Scientist: The target is a cupin from Enterobacteriaceae, with this sequence: MEINSVYRIAAGLEQVWQSRVLGAVGNSAIKVIKMGGEGIAAEAHDDFDELLLVLEGALPLVIDGRRFNLAAGDYCFVPKGAVHHVPAGSFGTLLLVDIRDAPLD

The starting nanobody, numbered sequentially along its chain, is: QVQLQESGGGLVQAGGSLRLSCAASGNIFSLGASGWYRQAPGKEREFVAAIMILGYTNYADSVKGRFTISRDNAKNTVYLQMNSLKPEDTAVYYCASGNNRYWGQGTQVTVSS

Co-folded model of the target and the binder:
């Protein structure tokens, strides 16, 4: 068993908006993202829902045309199929929970 | 009660430099991300730069390479060094800290051509 710092892992990431897998719980993958830059162009994930939880900083987020501003401690679910994007101005550390790539038990 | 106070604004010619300071009444810069936002007349407040608890930084693309954010935890102060200033940098600059929980009153930066 190892104890790790999500903040140190995020600080060490070279690219914004590139996820790093921290581990898995059942069928869910737990990931960290360093936010920043121009954000993310509009996309949708047809096959899975995802949880976004801001650990540090701020996340401007548009889901199905509605603007949300998440601060540290805020979370939201992005349902599968929902069109979402991140405008410029995000920063900090984002925790992401979505589906595992590994085969089910 | 936490207070943030900006200073260092003023009038400067294009191509010039200014250094903004944001002083806190307590040791809050180690407890959450801190940063700078700006607002020009008739426009929405926009992100400029942030510094995280562990010290890495993020910048808006419009200021990358020209602005530098830094922090001095011993002085409870965050700085924004602004170089190669342009007229479009004219705005009121606001300091934010505690992951945008606390905001200063703003300092005017005016860049003349």

Colleague: All the structures and outcomes here are computed predictions, and none has been checked by experiment.

Scientist: What does p.Tyr56His do in the binder's CDR2?

Colleague: It ranks worse than the starting design. The tyrosine lies against the target's Ala11 and Lys34 and hydrogen-bonds to Thr93. With histidine there is no reliable pose, perhaps because the smaller, more polar ring covers that surface poorly.

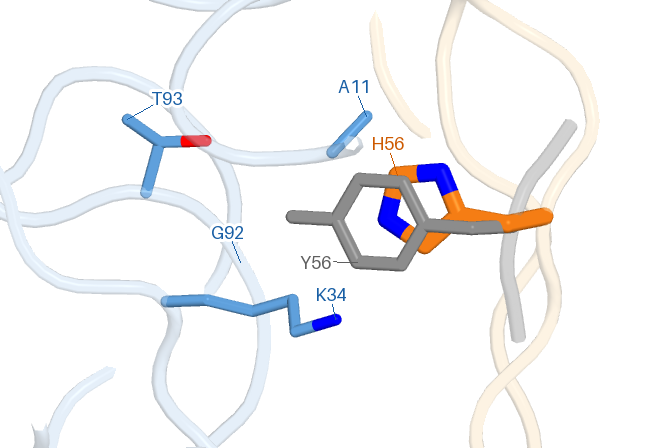
Close-up of p.Tyr56His near target Ala11, Lys34 and Thr93, with the old side chain gray, the new one orange and target residues blue. Here and below, any dashes link polar atoms that lie close in one sampled model; the description keeps to bonds found in a majority of the models.

Scientist: And p.Asn100Thr, in CDR3?

Colleague: Computed binding goes up, making this the running best. Both side chains only graze the target's Ala58 and Phe91, and the binder's Tyr56 loses its hydrogen bond to Thr93, so the contacts don't explain the gain.

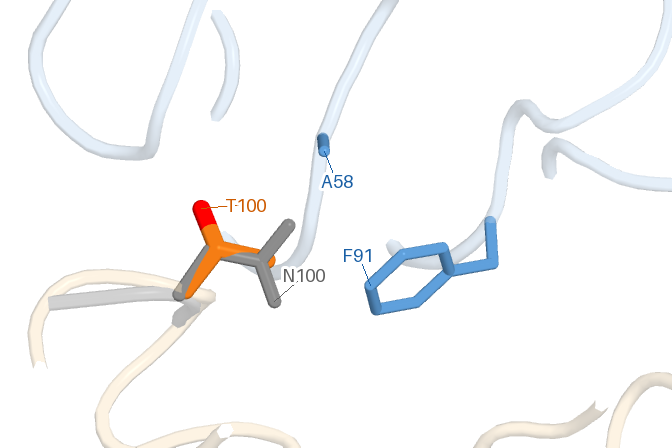
The p.Asn100Thr substitution beside target Ala58 and Phe91.

Scientist: Keeping Thr100, what about p.Leu54Arg + p.Tyr56Asn?

Colleague: The pair is predicted to weaken binding greatly. Leu54 rests on the target's helical Tyr7 and Arg8, and Tyr56 on Ala11 and Lys34, whereas the variant has no dependable placement. Positive charge near Arg8 or the missing ring could be responsible.

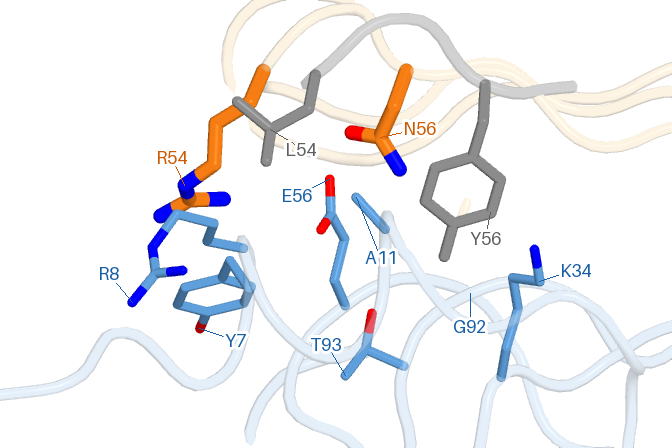
View of p.Leu54Arg + p.Tyr56Asn with target Tyr7, Arg8, Ala11 and Lys34.

Scientist: How does p.Tyr56Arg + p.Asn99Asp fare?

Colleague: The calculation disfavors it, and the pose becomes uncertain. Arginine would bring like charge toward the target's Lys34. In CDR3, Asn99 touches the target's Gly57 and Ala72 and hydrogen-bonds to the Gly57 backbone, and aspartate lacks its donor group. Either change might hurt.

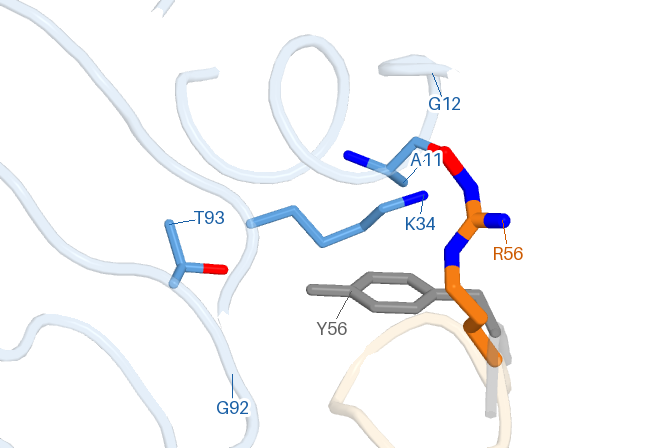
The p.Tyr56Arg substitution near target Ala11, Lys34 and Thr93.

Scientist: The next step is p.Ala50Ile, in CDR2.

Colleague: That ranks far worse than the running best. Alanine's methyl group sits against the target's Phe91, and isoleucine gives no trustworthy arrangement. I infer there is little spare room beside that ring.

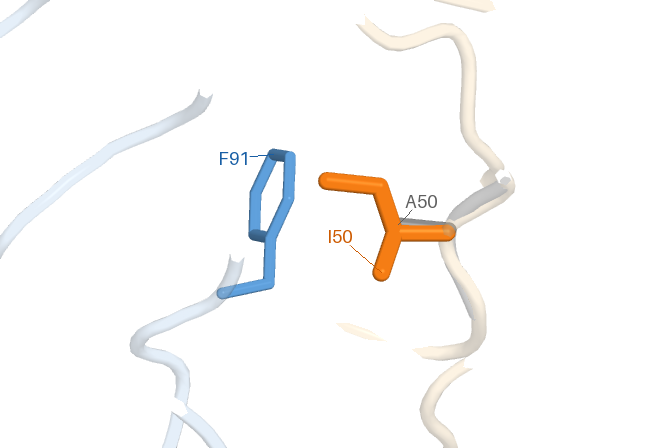
The p.Ala50Ile variant laid onto the earlier design's pose, beside target Phe91.

Scientist: What happens with p.Leu54Glu + p.Tyr56Glu?

Colleague: Computed binding is essentially unchanged, so the pair isn't kept. The binder's Glu54 still meets the target's Tyr7 and Arg8 and adds Ala11, while its glutamate at 56 only brushes Lys34. The pose shifts: the binder's Ile53 reaches Tyr7, its Phe47 and Met52 leave Gly89 and Gly92, and its Asp61 escapes the like charge of target Glu38. Acids near Arg8 and Lys34 may help offset the lost packing.

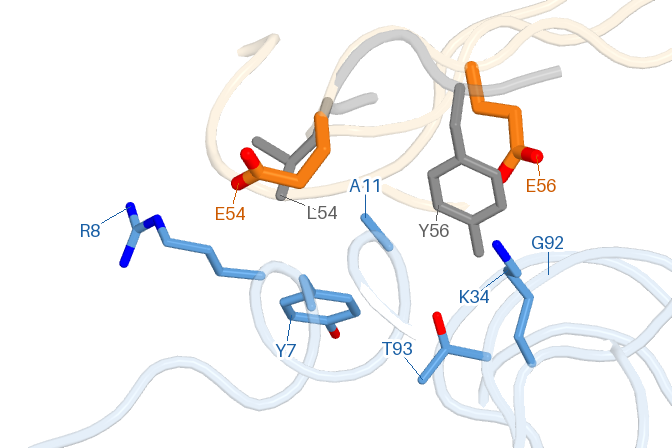
View of p.Leu54Glu + p.Tyr56Glu with target Tyr7, Arg8, Ala11 and Lys34.

Scientist: And p.Ala50Met?

Colleague: It is predicted to destabilize the complex severely. Alanine's contact with target Phe91 gives way to an unresolved pose. Methionine is flexible and unbranched, which suggests that the trouble here is size itself.

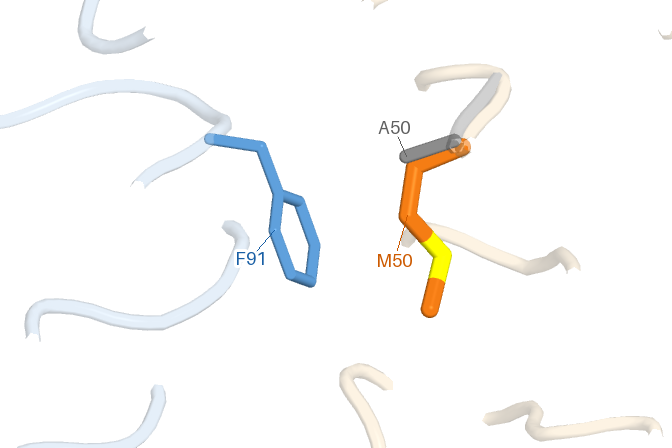
The p.Ala50Met substitution next to target Phe91.

Scientist: What does p.Ile53Lys do in CDR2?

Colleague: It ranks about level and isn't carried forward. Lysine keeps the backbone hydrogen bond to the target's Glu56 but loses isoleucine's packing there. The binder's Asn99 also loses its bond to Gly57 and its contact with Ala72. Any attraction between lysine and glutamate brings no net benefit.

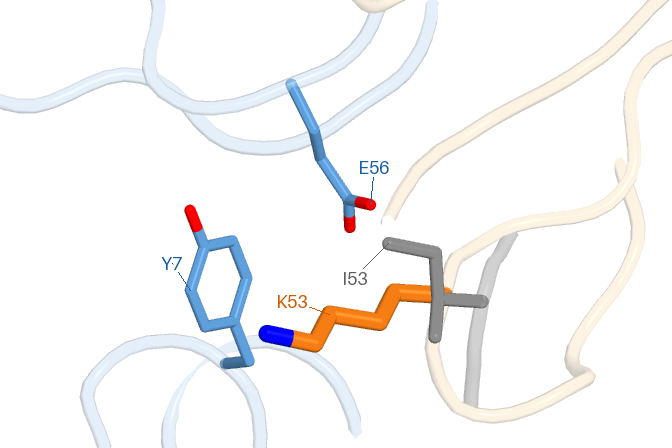
Close-up of p.Ile53Lys with target Tyr7 and Glu56.

Scientist: How about p.Leu54Ile + p.Tyr56Pro?

Colleague: Computed binding goes down sharply. No convincing pose replaces the old packing on target Tyr7, Arg8, Ala11 and Lys34. Isoleucine branches closer to the backbone and proline restricts it, so CDR2 may be distorted, though their effects can't be separated.

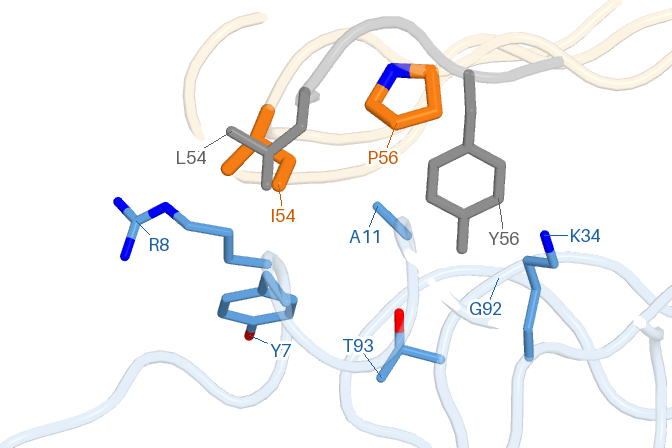
View of p.Leu54Ile + p.Tyr56Pro with target Tyr7, Arg8, Ala11 and Lys34.

Scientist: And p.Tyr56Leu alone?

Colleague: This step ranks worse. Leucine retains the contact with the target's Ala11 but gives up Lys34. Being hydrophobic seems insufficient, as tyrosine's longer, flat side chain spans both.

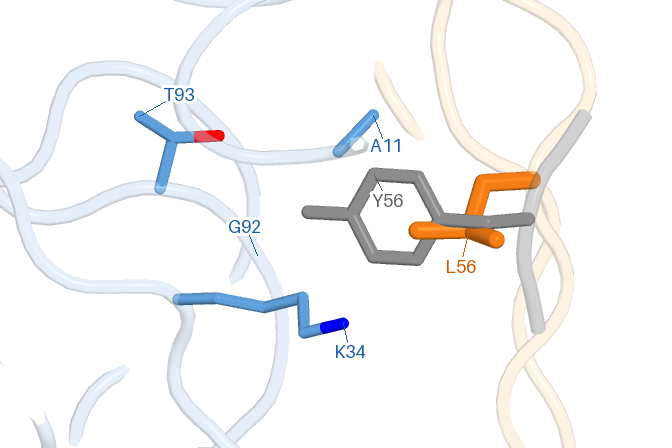
The p.Tyr56Leu substitution near target Ala11, Lys34 and Thr93.

Scientist: What comes of p.Asn58Ser + p.Thr100Leu?

Colleague: Together they are predicted to strengthen binding greatly, and both enter the running best. In CDR2, Asn58 presses on the target's Phe91, whereas serine only skims Gly36, Ser90 and Phe91. In CDR3, leucine packs against Phe91, which threonine hardly reaches. A nonpolar side chain suits that ring, and serine may relieve crowding, but neither can be credited alone.

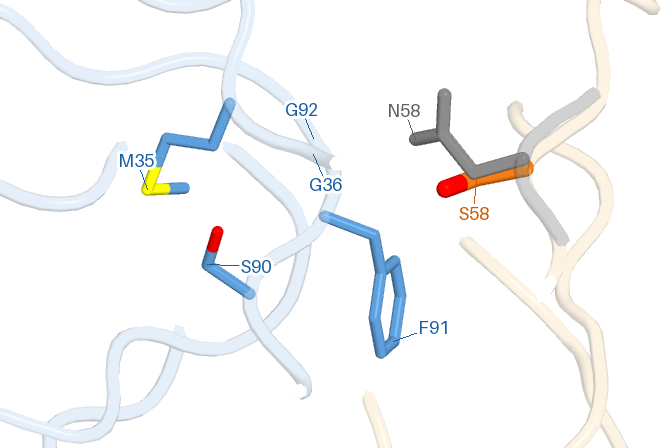
The p.Asn58Ser substitution among target Gly36, Ser90 and Phe91.

Scientist: From there, what does p.Ser58Thr do?

Colleague: It is disfavored by the calculation. Threonine's extra methyl restores packing on target Phe91, but the binder's Met52 loses Gly92. Added bulk at 58 may nudge its neighbors out of place, so a new contact need not be a gain.

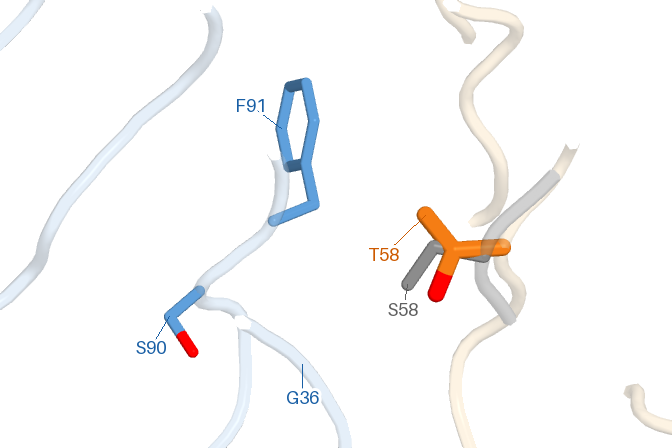
Close-up of p.Ser58Thr with target Gly36, Ser90 and Phe91.

Scientist: And p.Ala50Tyr?

Colleague: Predicted binding falls steeply. Alanine fits against the target's Phe91, while tyrosine leaves the binder without a credible pose. Aromatic rings can stack, but as with isoleucine and methionine, space appears to be lacking.

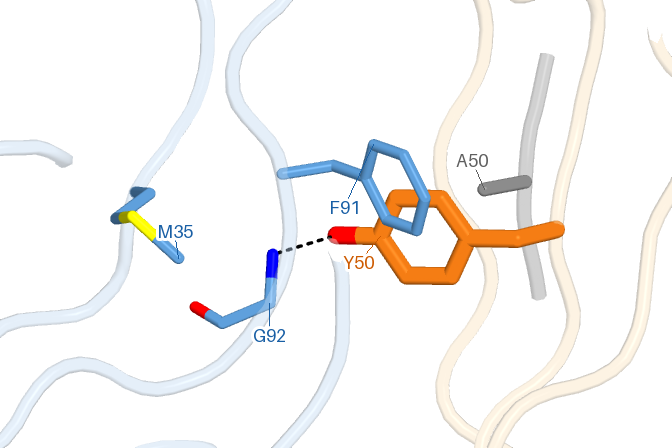
The p.Ala50Tyr substitution near target Met35, Phe91 and Gly92.

Scientist: What about p.Ile53Lys with Ser58 and Leu100 present?

Colleague: Now it ranks better and joins the running best. Lysine preserves both the packing and the backbone hydrogen bond with target Glu56, and also reaches Tyr7. The binder's Ala33 in CDR1 gains a backbone hydrogen bond to Glu56, and Asn99 packs on that glutamate too. A long, positive side chain plausibly suits an aromatic ring beside an acid, but the earlier neutral result suggests the benefit depends on the surrounding residues.

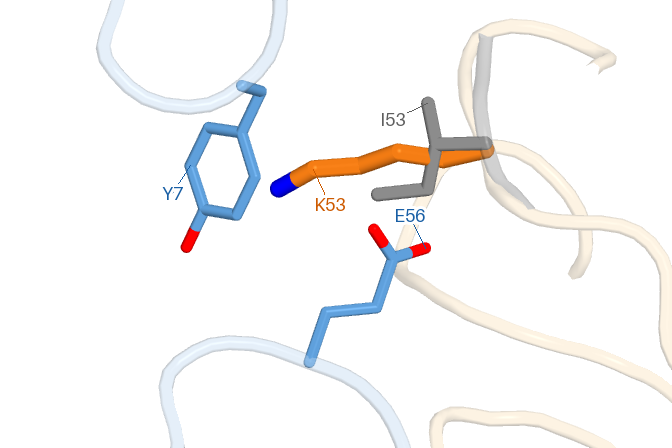
The p.Ile53Lys substitution beside target Tyr7 and Glu56.

Scientist: The next step is p.Met52Tyr, also in CDR2.

Colleague: It ranks much worse. Methionine lies across the target's Glu56, Phe91 and Gly92. Tyrosine trades Phe91 for Lys34 and hydrogen-bonds to the backbones of Met35 and Gly92. The binder shifts, bringing its Tyr37 onto Gly89 and Phe91, while its Phe47 leaves Gly89 and its Lys53 stops packing on Glu56. The new bonds apparently can't repay the disturbed fit, even with the binder's Asp61 clear of Glu38's charge.

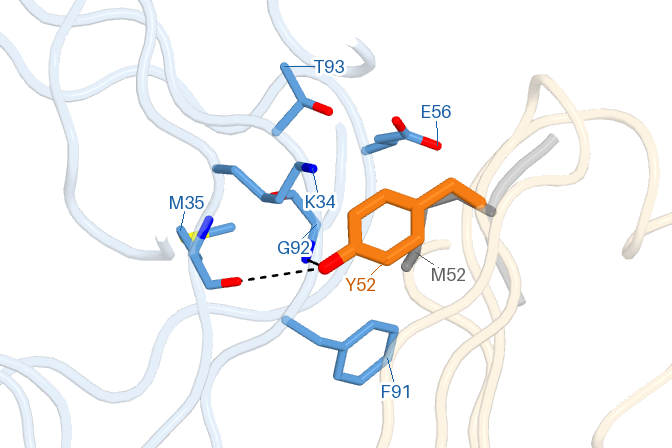
Close-up of p.Met52Tyr with target Lys34, Met35, Glu56, Phe91 and Gly92.

Scientist: What does p.Tyr56Gly do?

Colleague: The substitution is predicted to weaken binding. Tyrosine's packing on target Ala11 and Lys34 disappears, and glycine makes no lasting contact. The binder's Asn99 also loses Glu56 and its bond to Gly57, so the ring may help seat the whole nanobody.

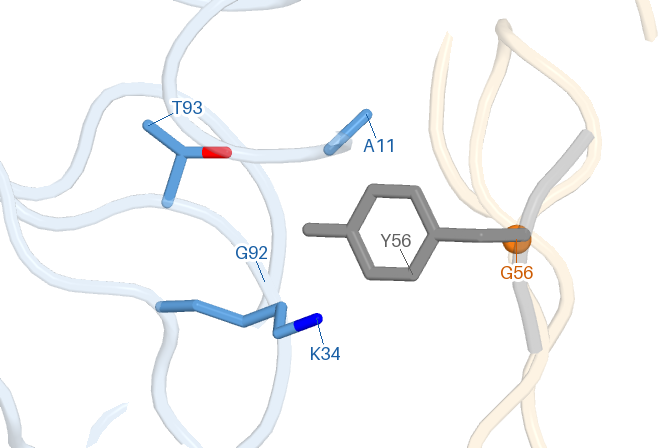
The p.Tyr56Gly substitution near target Ala11, Lys34 and Thr93.

Scientist: And p.Gly32Leu + p.Tyr56Phe?

Colleague: The calculation strongly disfavors them. In CDR1, leucine only grazes the target's Glu56, as glycine does. Phenylalanine keeps Ala11 but loses Lys34. The binder's Ala33 loses its hydrogen bond to Glu56, and Asn99 lets go of Glu56 and its bond to Gly57. The cause could be the missing hydroxyl, a reshaped CDR1, or both.

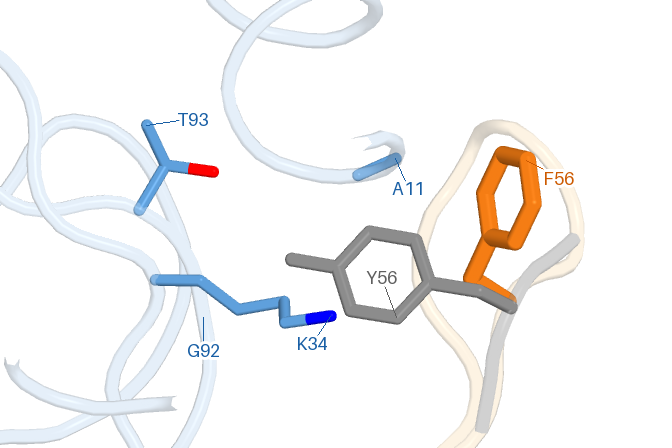
The p.Tyr56Phe substitution near target Ala11, Lys34 and Thr93.

Scientist: How does p.Asn99Trp fare?

Colleague: Computed binding drops a long way. Tryptophan keeps the target's Ala72 but forfeits asparagine's packing on Glu56 and hydrogen bond to the Gly57 backbone. The binder's Leu100 also comes off Phe91, suggesting that the large ring displaces CDR3.

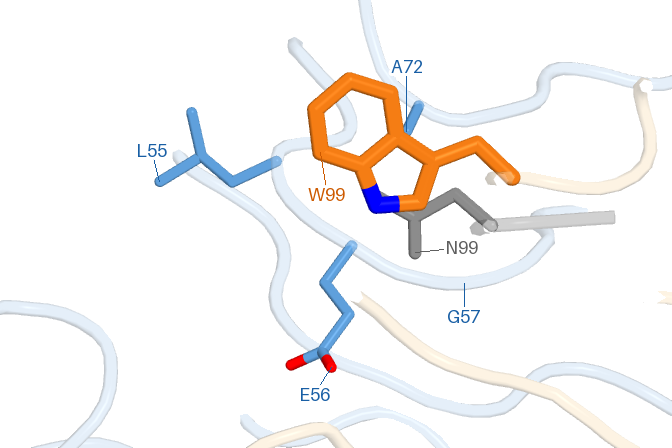
Close-up of p.Asn99Trp with target Glu56, Gly57 and Ala72.

Scientist: Which design is best overall?

Colleague: The one with p.Ile53Lys + p.Asn58Ser + p.Asn100Leu. It ranks far better than the start and has a confidently predicted interface. Its sequence is: QVQLQESGGGLVQAGGSLRLSCAASGNIFSLGASGWYRQAPGKEREFVAAIMKLGYTSYADSVKGRFTISRDNAKNTVYLQMNSLKPEDTAVYYCASGNLRYWGQGTQVTVSS

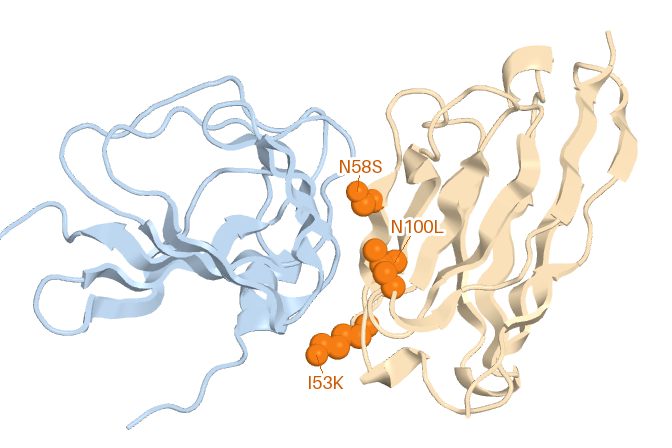
The whole final complex, with the target pale blue, the binder pale orange and side chains that differ from the start as orange spheres.

Scientist: So what does this target want from a binder?

Colleague: The predictions favor a close nonpolar fit around the target's Phe91, supplied by the binder's framework Phe47, small Ala50, flexible Met52 and Leu100, with a small serine at 58. Around the target's Glu56 and Gly57, they favor hydrogen bonds from the backbones of binder residues 33 and 53 and a compact amide at 99. Lysine at 53 helps in the design containing Ser58 and Leu100. The binder's Leu54 covers target Tyr7 and Arg8, and its Tyr56 spans Ala11 and Lys34, although a pair of glutamates there ranks about equally.

They argue against enlarging binder position 50, and against tyrosine at 52, threonine at 58, tryptophan at 99, or histidine, leucine or glycine at 56. Extra bulk or hydrogen bonds appear to be a poor trade when they unsettle the contacts with the target's Phe91 and Glu56.